# Tracing antibody substitutions against arsenate reductase

The target is arsenate reductase from Rhodobacterales, possibly a single domain of the protein. The binding site is an acid-rich surface of helices and their connecting loops.

Target sequence: MRIFSLKTCDTCRKAIKALRAAGHDPVVIDVRADGIAEADLTALIDRFGDDLINRSSATWRQLSDTERAGAPDVLLGAHPTLMKRPVVLNGDVWTLGWKADAQAAHLGQTSGA

Starting antibody Fv: VH: QVQLQESGPGLVKPSETLSLTCTVSGFSITSGFWHWVRQAPGKGLEWLGVIFSKGSAYYNTPFTSRLTISVDTSKNQFSLKLSSVTAADTAVYYCARRGPYNNWHWGQGTLVTVSS VL: EIVLTQSPDFQSVTPKEKVTITCRASQSVYNRLHWYQQKPDQSPKLLIKHAKTLESGIPSRFSGSGSGTDFTLTINSLEAEDAATYYCQQTYLSVSTFGQGTKLEIK

Predicted complex (target, then binder):
């Protein structure tokens, strides 16, 4: 199990705590400190598409028009904090955010699918 | 194995709307980047636009006023509408998917002729 | 918009020769430049991705080089089946573009 997070993200900290309490041992990836590997970027963009990018963030507002025209994998490679968080990957179970659907997927009856 | 198949009228009258559908099998339309590309007879490839599975679309600059790309998730299809066509819009139209690691899957292409 | 300019537009070549095709971008696309082969009445076929990475199933006589604005496709020992039109494509921007194409014919 891997989780893409940010150290300063309250929702990410809650998700990590809840996953550990449910018996998971997620590998925590801090998108700022660790970056996002190109293979992961490609797979995440294929799965989540445009929804992966936070266009309401301060980072987005600071981009130039040229930078904003960049493809999603280019944008997230250059500016990892644009990626919505948390993203939780457990085998074939992939979720974006930490709302009821993501919680049910990872905290429900299965901690070892 | 991902397969893409273009369908629609092969003949469209000038000033009318060209409408094509791409039917996707072997892969869900809800995941990936869905492109339209065309090629006029004897000419090069012209990229028209892309739609992400979750609704954002980007169009090549000359087409922004005439082109609409849309997704129908219930039918696993995406479509193209090009309004106000002229003879210059006569081309083979390809649909395509871009997957991870720039892996592309292309349709066979369909010829659309714009003629009176 | 990023314009991709290929050179040459056309080349008549002899088998076993080394062939070089260039693609110049109007601004940096970093490594987001890909090469395609298209034979008559066929869909484009990806050869090289990310400037230099050979696509699975493509013969090793094909190679790519360059970054930023200047890119090269090389065919080290041309075979008759390589007669085709070759295109570069950038995916650096959400609005993608193709080069105008380079047609190779066998003498």
């Amino acid at each position: 199990m891997r989780i893409f997070s940010l150290k300063t993200c309250d929702t990410c900290r809650k998700a990590i705590k809840a996953l550990r309490a449910a018996g998971h041992d997620p590998v925590v990836i801090d998108v700022r400190a660790d970056g996002i590997a190109e293979a992961d970027l490609t797979a995440l963009i294929d799965r989540f598409g445009d929804d992966l990018i936070n266009r309401s963030s301060a980072t987005w507002r600071q981009l130039s028009d040229t930078e904003r025209a960049g493809a999603p994998d280019v944008l997230l490679g250059a500016h990892p904090t644009l990626m919505k968080r948390p993203v939780v990957l457990n085998g074939d179970v992939w979720t974006l955010g930490w709302k009821a659907d993501a919680q049910a997927a990872h905290l429900g009856q299965t901690s070892g699918a | 194995q991902v397969q893409l198949q273009e369908s629609g009228p092969g003949l469209v009258k000038p000033s009318e709307t060209l409408s094509l559908t791409c039917t996707v099998s072997g892969f869900s339309i809800t995941s990936g980047f869905w492109h339209w590309v065309r090629q006029a007879p004897g000419k090069g490839l012209e990229w028209l636009g892309v739609i992400f599975s979750k609704g954002s679309a980007y169009y090549n600059t000359p087409f922004t006023s005439r082109l609409t790309i849309s997704v129908d998730t219930s039918k696993n299809q995406f479509s193209l509408k090009l309004s106000s066509v002229t003879a210059a819009d006569t081309a083979v139209y390809y649909c395509a998917r871009r997957g991870p690691y720039n892996n592309w899957h292309w349709g066979q292409g369909t010829l659309v002729t714009v003629s009176s | 918009e990023i314009v991709l300019t290929q050179s040459p537009d056309f080349q008549s070549v002899t088998p076993k020769e080394k062939v070089t095709i260039t693609c110049r971008a109007s601004q940096s696309v970093y490594n987001r430049l890909h090469w395609y082969q298209q034979k008559p009445d066929q869909s484009p076929k990806l050869l090289i991705k990310h400037a230099k990475t050979l696509e699975s199933g493509i013969p090793s006589r094909f190679s790519g080089s360059g970054s930023g604005t200047d890119f090269t496709l090389t065919i080290n020992s041309l075979e008759a089946e390589d007669a085709a039109t070759y295109y570069c494509q950038q995916t650096y921007l959400s609005v993608s573009t193709f080069g105008q194409g380079t047609k190779l014919e066998i003498k």

Antibody residues carry H: for heavy chain or L: for light chain, while target residues have no prefix. Numbering is sequential along each chain. All structures here are predicted, and the outcomes are computed from their interfaces rather than measured.

Initially, the heavy chain covers I45, D46, G49, D50, D51, R55 and P72. The light chain meets A69, G70, A71 and V74 and forms salt bridges with E38 and D73. Each trial is compared with the working design, the best so far.

## Trial 1: H:Y58E

Glutamate replaces a CDR-H2 tyrosine that hydrogen-bonds to R55. The substitution is expected to hurt and is dropped. No reliable pose emerges, but repulsion from nearby D50 may outweigh any attraction to R55.

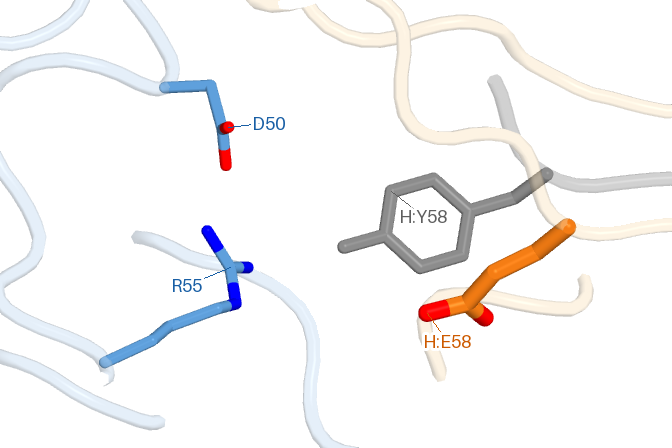
H:Y58E beside D50 and R55, with the old side chain gray, the new one orange and target residues blue. In every panel, a dashed line is a polar contact in that particular model; only those that persist from model to model count as bonds in the text.

## Trial 2: H:Y58D/H:G99N

The same tyrosine becomes aspartate, while H:G99, which grazes D46 from CDR-H3, becomes asparagine. The pair underperforms in silico. Its placement is uncertain; negative charge at H:58 is again a suspect, though either substitution could be responsible.

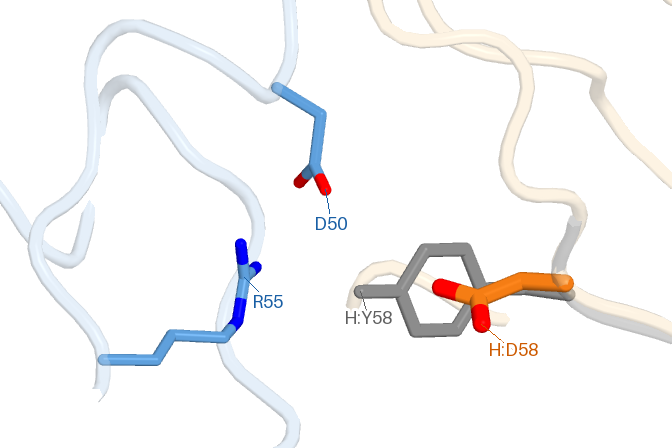
H:Y58D laid onto the earlier pose, with D50 and R55.

## Trial 3: H:K54S/H:P100A

H:K54 in CDR-H2 rests against D51, and H:P100 in CDR-H3 against D46. Changing them to serine and alanine is predicted to boost binding greatly, and both enter the working design.

H:S54 keeps the D51 contact and hydrogen-bonds to D50, while H:A100 nestles against T42, I45 and D46. Smaller residues may let both loops settle closer, although their contributions cannot be separated.

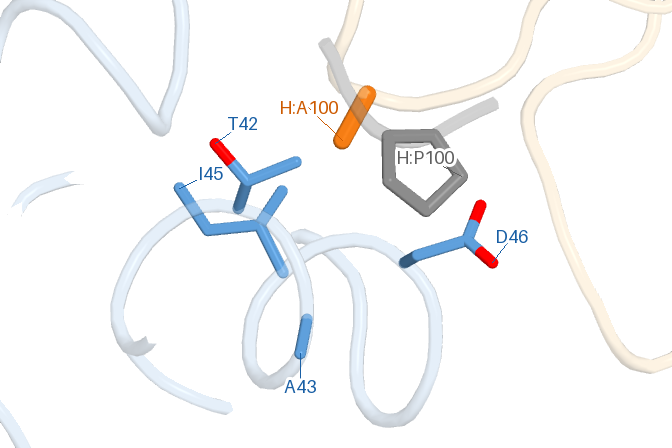
H:P100A with T42, A43, I45 and D46.

## Trial 4: H:Y101D

Aspartate replaces a CDR-H3 tyrosine that only brushes T42. This is predicted to be very damaging. The complex cannot be modelled confidently; plausibly, a carboxylate suits this acidic surface much less than an aromatic ring does.

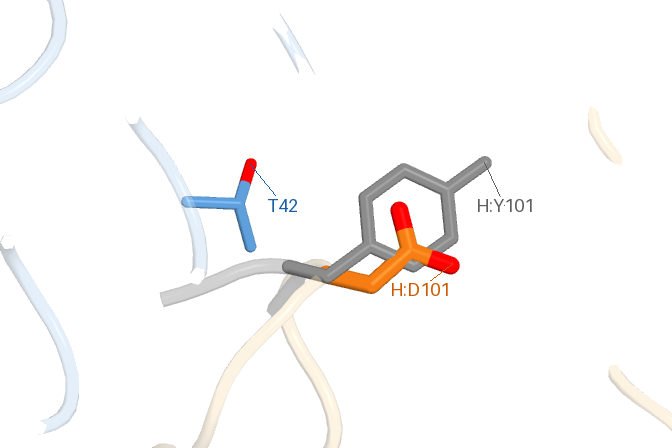
H:Y101D laid onto the earlier pose, with T42.

## Trial 5: H:S54R

H:S54, which bonds to D50 and touches D51, becomes arginine. The change is expected to hurt badly, and no dependable pose results. Positive charge looks attractive beside two aspartates, but arginine may be too long for the space serine occupies.

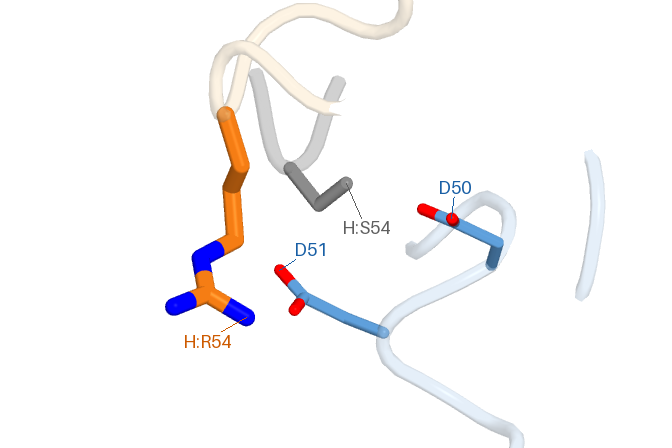
H:S54R laid onto the earlier pose, with D50 and D51.

## Trial 6: H:T30S

Serine removes a methyl group from H:T30, a CDR-H1 residue in marginal contact with R47. The variant underperforms in silico. That faint contact persists, while H:A100 loses its packing against I45. The effect may be indirect, since the local contacts do not explain it.

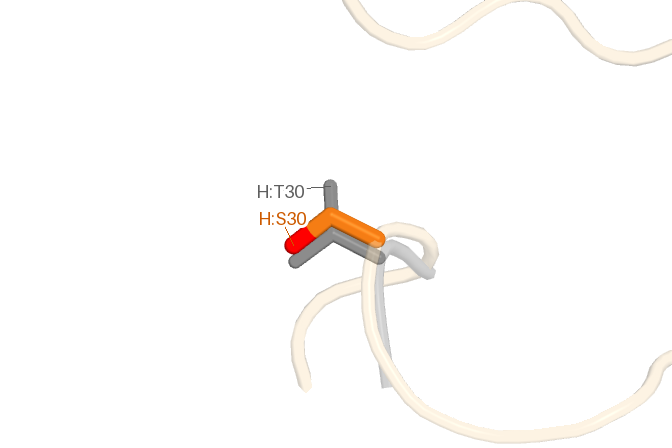
H:T30S, with no target residue close enough to draw.

## Trial 7: H:T30Q/H:S53Q

Glutamines replace H:T30, near R47, and H:S53, which hydrogen-bonds to the F48 backbone. The pair is predicted to be tolerated, with no clear gain, so the working design stands.

H:Q30 has no lasting contact, H:Q53 skims G49, D50 and D51, and H:G32 loses its backbone bond to D46. What offsets the lost bonds is unclear.

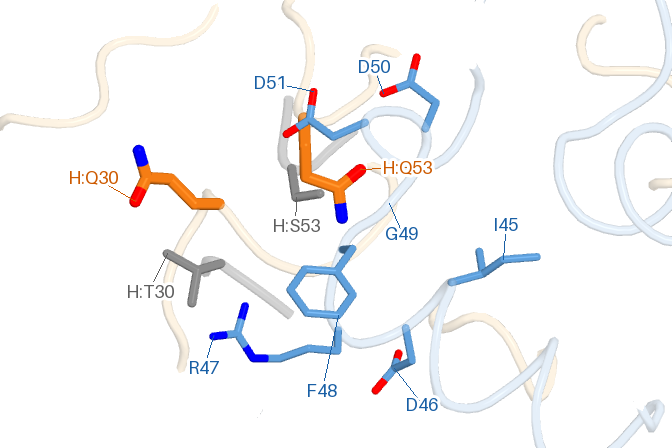
H:T30Q/H:S53Q with the target stretch from I45 to D51.

## Trial 8: H:T30S/L:K52S

Serines replace H:T30, at the edge of R47, and L:K52, a CDR-L2 residue without a regular target partner. Together they are predicted to diminish binding.

Neither serine holds a target contact. H:R98 gains a salt bridge with D73, but H:A100 again loses I45, suggesting the same indirect effect as H:T30S alone.

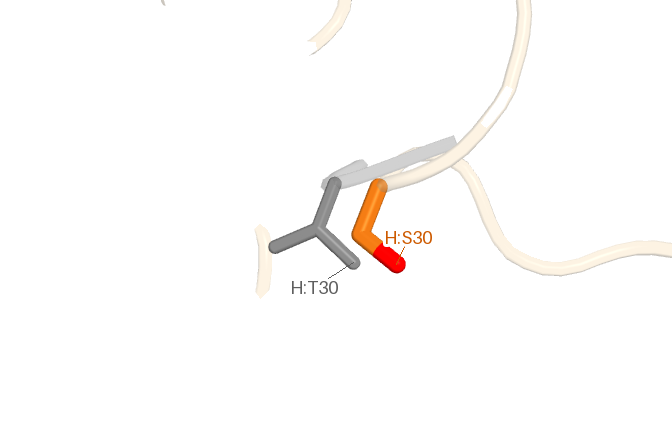
H:T30S, with no target residue within drawing range.

## Trial 9: H:S31K/L:L93W

H:S31, lightly touching D46, becomes lysine, and L:L93, lying against A69 from CDR-L3, becomes tryptophan. The combination is predicted to be highly damaging. No convincing pose is found; either larger side chain might crowd the interface.

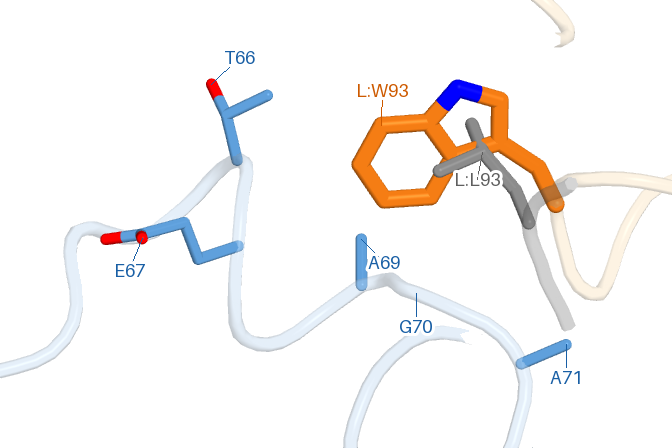
L:L93W laid onto the earlier pose, with T66, E67, A69, G70 and A71.

## Trial 10: H:G32A

Alanine adds a methyl group to H:G32, whose backbone hydrogen-bonds to that of D46. This is expected to hurt severely. The antibody's placement becomes uncertain, perhaps because CDR-H1 lacks room here or needs a backbone shape that favors glycine.

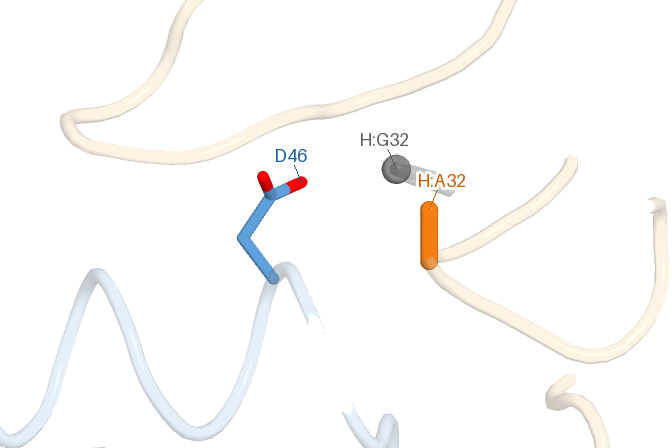
H:G32A beside D46.

## Trial 11: H:F52Y

Tyrosine adds a hydroxyl to H:F52, the CDR-H2 ring lying against D50 and P72. The substitution is predicted to be strongly advantageous and joins the working design.

The ring keeps both partners. H:F33 gains packing against P72, and H:S53 gains hydrogen bonds to the backbone and side chain of D50. Meanwhile, the bonds from H:G32 to D46, H:S56 to D50 and H:Y58 to R55 disappear. The benefit probably comes from neighbors resettling, since the hydroxyl shows no target bond of its own.

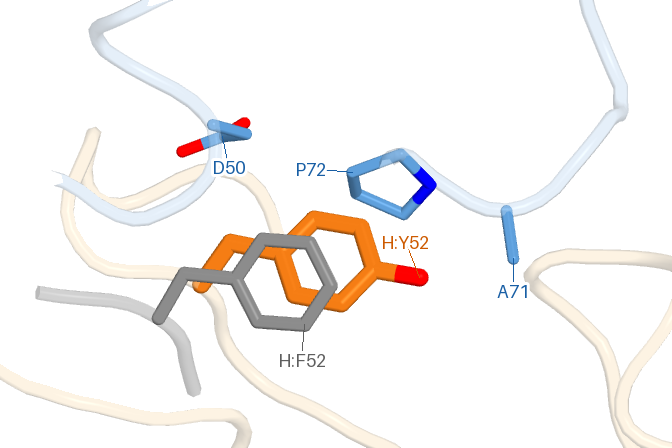
H:F52Y with D50, A71 and P72.

## Trial 12: H:S54Y/H:R98H

H:S54, now bonding to D50 through both backbone and side chain, becomes tyrosine. H:R98, salt-bridged to D73, becomes histidine. The pair underperforms by a wide margin in silico.

The pose shifts: H:Y54 lies against D46, R47 and G49, and H:H98 has no stable partner. H:S31 loses its bond to the D46 backbone, H:F33 leaves P72, and H:Y52 leaves D50. Both added bulk and lost charge could contribute.

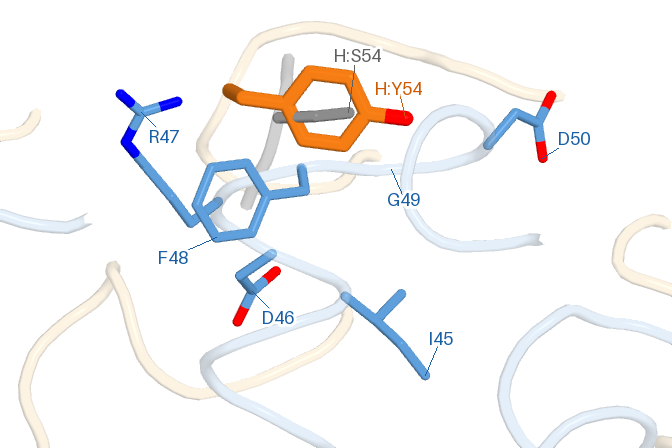
H:S54Y with I45 through D50, the old binder laid onto the new pose.

## Trial 13: L:E55L

Leucine replaces a CDR-L2 glutamate with no persistent target contact. This is predicted to diminish binding sharply.

The leucine makes no lasting contact either, yet H:S53 loses its D50 bonds, and H:A100 trades its backbone bond to D46 for packing. The glutamate may support loop arrangement within the antibody, but the contacts do not establish how.

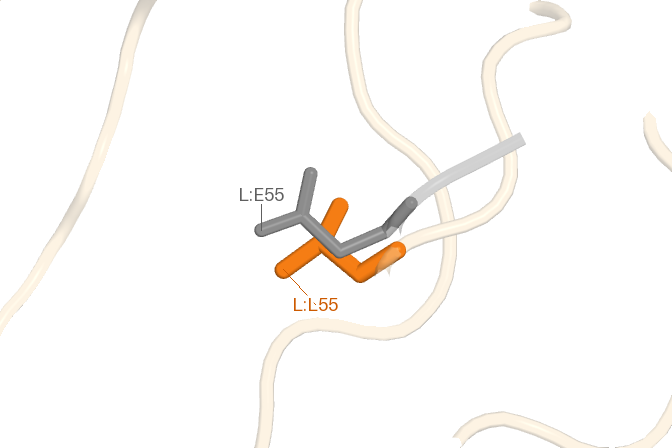
L:E55L, with no target residue near enough to show.

## Trial 14: H:S53R/H:S54R

Arginines replace both serines that hydrogen-bond to D50, with H:S53 also holding the F48 backbone. The pair is expected to hurt greatly. No trustworthy pose emerges, consistent with this turn needing short hydrogen-bond donors more than positive charge.

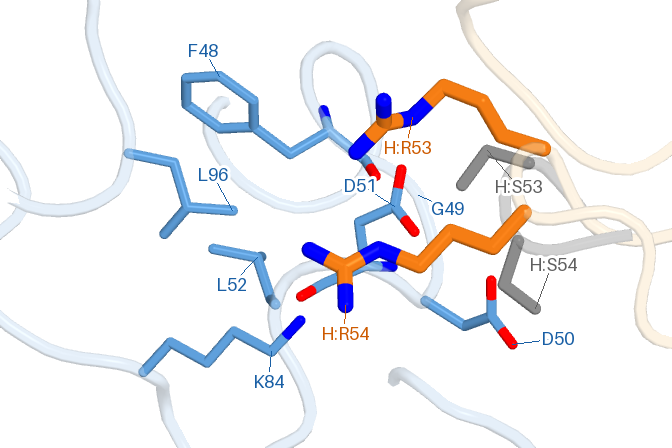
H:S53R/H:S54R laid onto the earlier pose, with target residues including F48, G49, D50 and D51.

## Trial 15: H:Y101D/L:L93M

H:Y101, which now hydrogen-bonds to E38 and lies against E38 and T42, becomes aspartate. L:L93, resting on A69, becomes methionine. The combination is predicted to be severely damaging.

H:D101 puts negative charge near E38, L:M93 only skims T66 and A69 through A71, and H:S53 loses its bond to the D50 backbone. Repulsion is a likely contributor, given how H:Y101D fares alone.

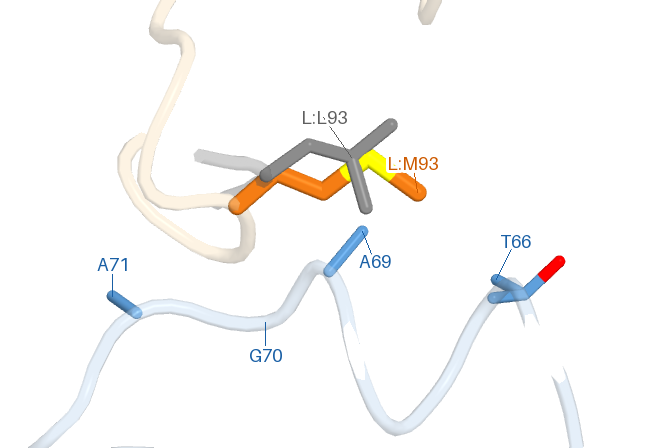
L:L93M with T66, A69, G70 and A71.

## Trial 16: H:F33I

Isoleucine replaces the CDR-H1 phenylalanine that spans I45 and P72. The variant underperforms heavily in silico.

H:I33 scarcely reaches I45 and D46, and bonds from H:S31 to D46 and H:S53 to D50 vanish. New contacts form between H:S56 and D50, H:Y101 and A39, and L:R32 and E38. They apparently cannot replace a broad ring covering this hydrophobic patch.

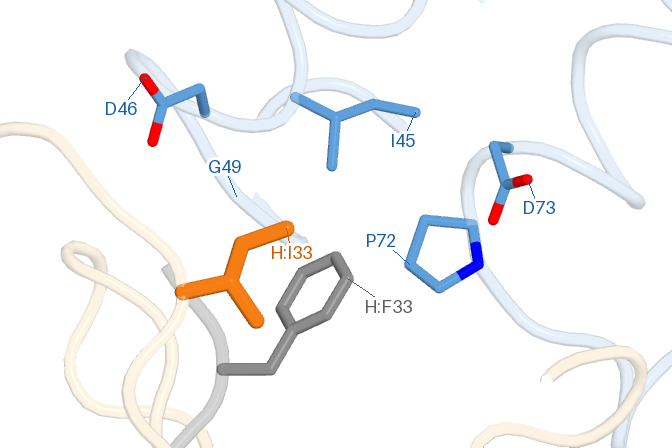
H:F33I with I45, D46, G49, P72 and D73.

## Trial 17: H:S54N/H:Y101G

H:S54, bonded to D50, becomes asparagine, while H:Y101, the partner of E38 and T42, becomes glycine. Together they are predicted to diminish binding greatly.

H:N54 merely brushes F48, G49 and D50, and H:G101 holds no contact. H:Y58 gains a bond to D50, but H:F33 loses P72 and H:S53 loses its bonds to the target backbone. Both substitutions remove interactions, so either could explain the decline.

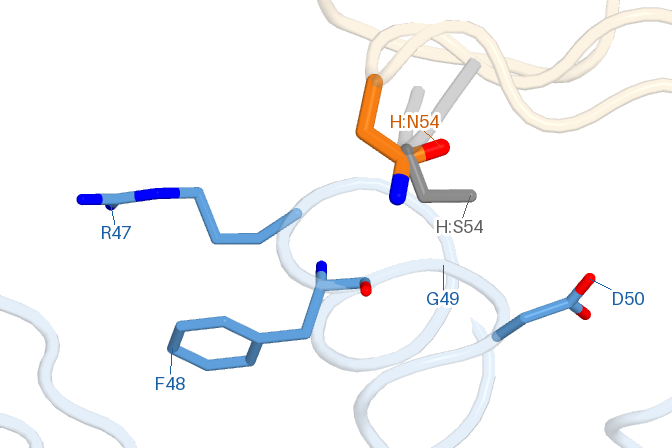
H:S54N with R47, F48, G49 and D50, the old binder laid onto the new pose.

## The resulting design: H:F52Y/H:K54S/H:P100A

The best design overall comes from trial 11. It far outperforms the start in silico, and its interface is predicted with moderate confidence.

Final sequence: VH: QVQLQESGPGLVKPSETLSLTCTVSGFSITSGFWHWVRQAPGKGLEWLGVIYSSGSAYYNTPFTSRLTISVDTSKNQFSLKLSSVTAADTAVYYCARRGAYNNWHWGQGTLVTVSS VL: EIVLTQSPDFQSVTPKEKVTITCRASQSVYNRLHWYQQKPDQSPKLLIKHAKTLESGIPSRFSGSGSGTDFTLTINSLEAEDAATYYCQQTYLSVSTFGQGTKLEIK

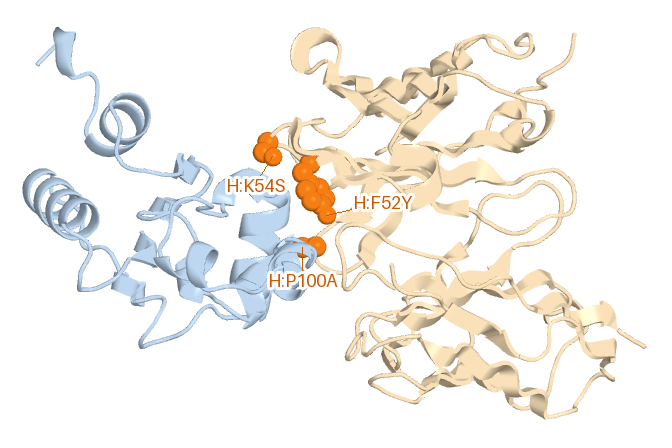
The final complex, with the target pale blue, the binder pale orange and the side chains of H:F52Y/H:K54S/H:P100A as orange spheres.

## What this target wants from a binder

Around D50, the predictions favor compact hydrogen-bond donors: serine at H:54 and at H:53, although the latter accepts glutamine in an earlier pairing. They favor aromatic rings nearby, with H:F33 over I45 and P72, H:Y52 against D50 and P72, and H:Y101 against E38 and T42. Near D46, small residues appear to fit: glycine at H:32 and alanine at H:100, the latter introduced only alongside H:K54S.

In the model, H:R98 and L:R32 supply positive charge to D73. L:Y92 and L:S94 hydrogen-bond to the backbone of A69 through A71, with L:L93 packed against A69.

The predictions argue against acids at H:58 or H:101, bulky residues at H:54, and adding arginine simply because the site is acidic. They also favor keeping H:T30 and L:E55, which appear to matter despite having little or no direct target contact.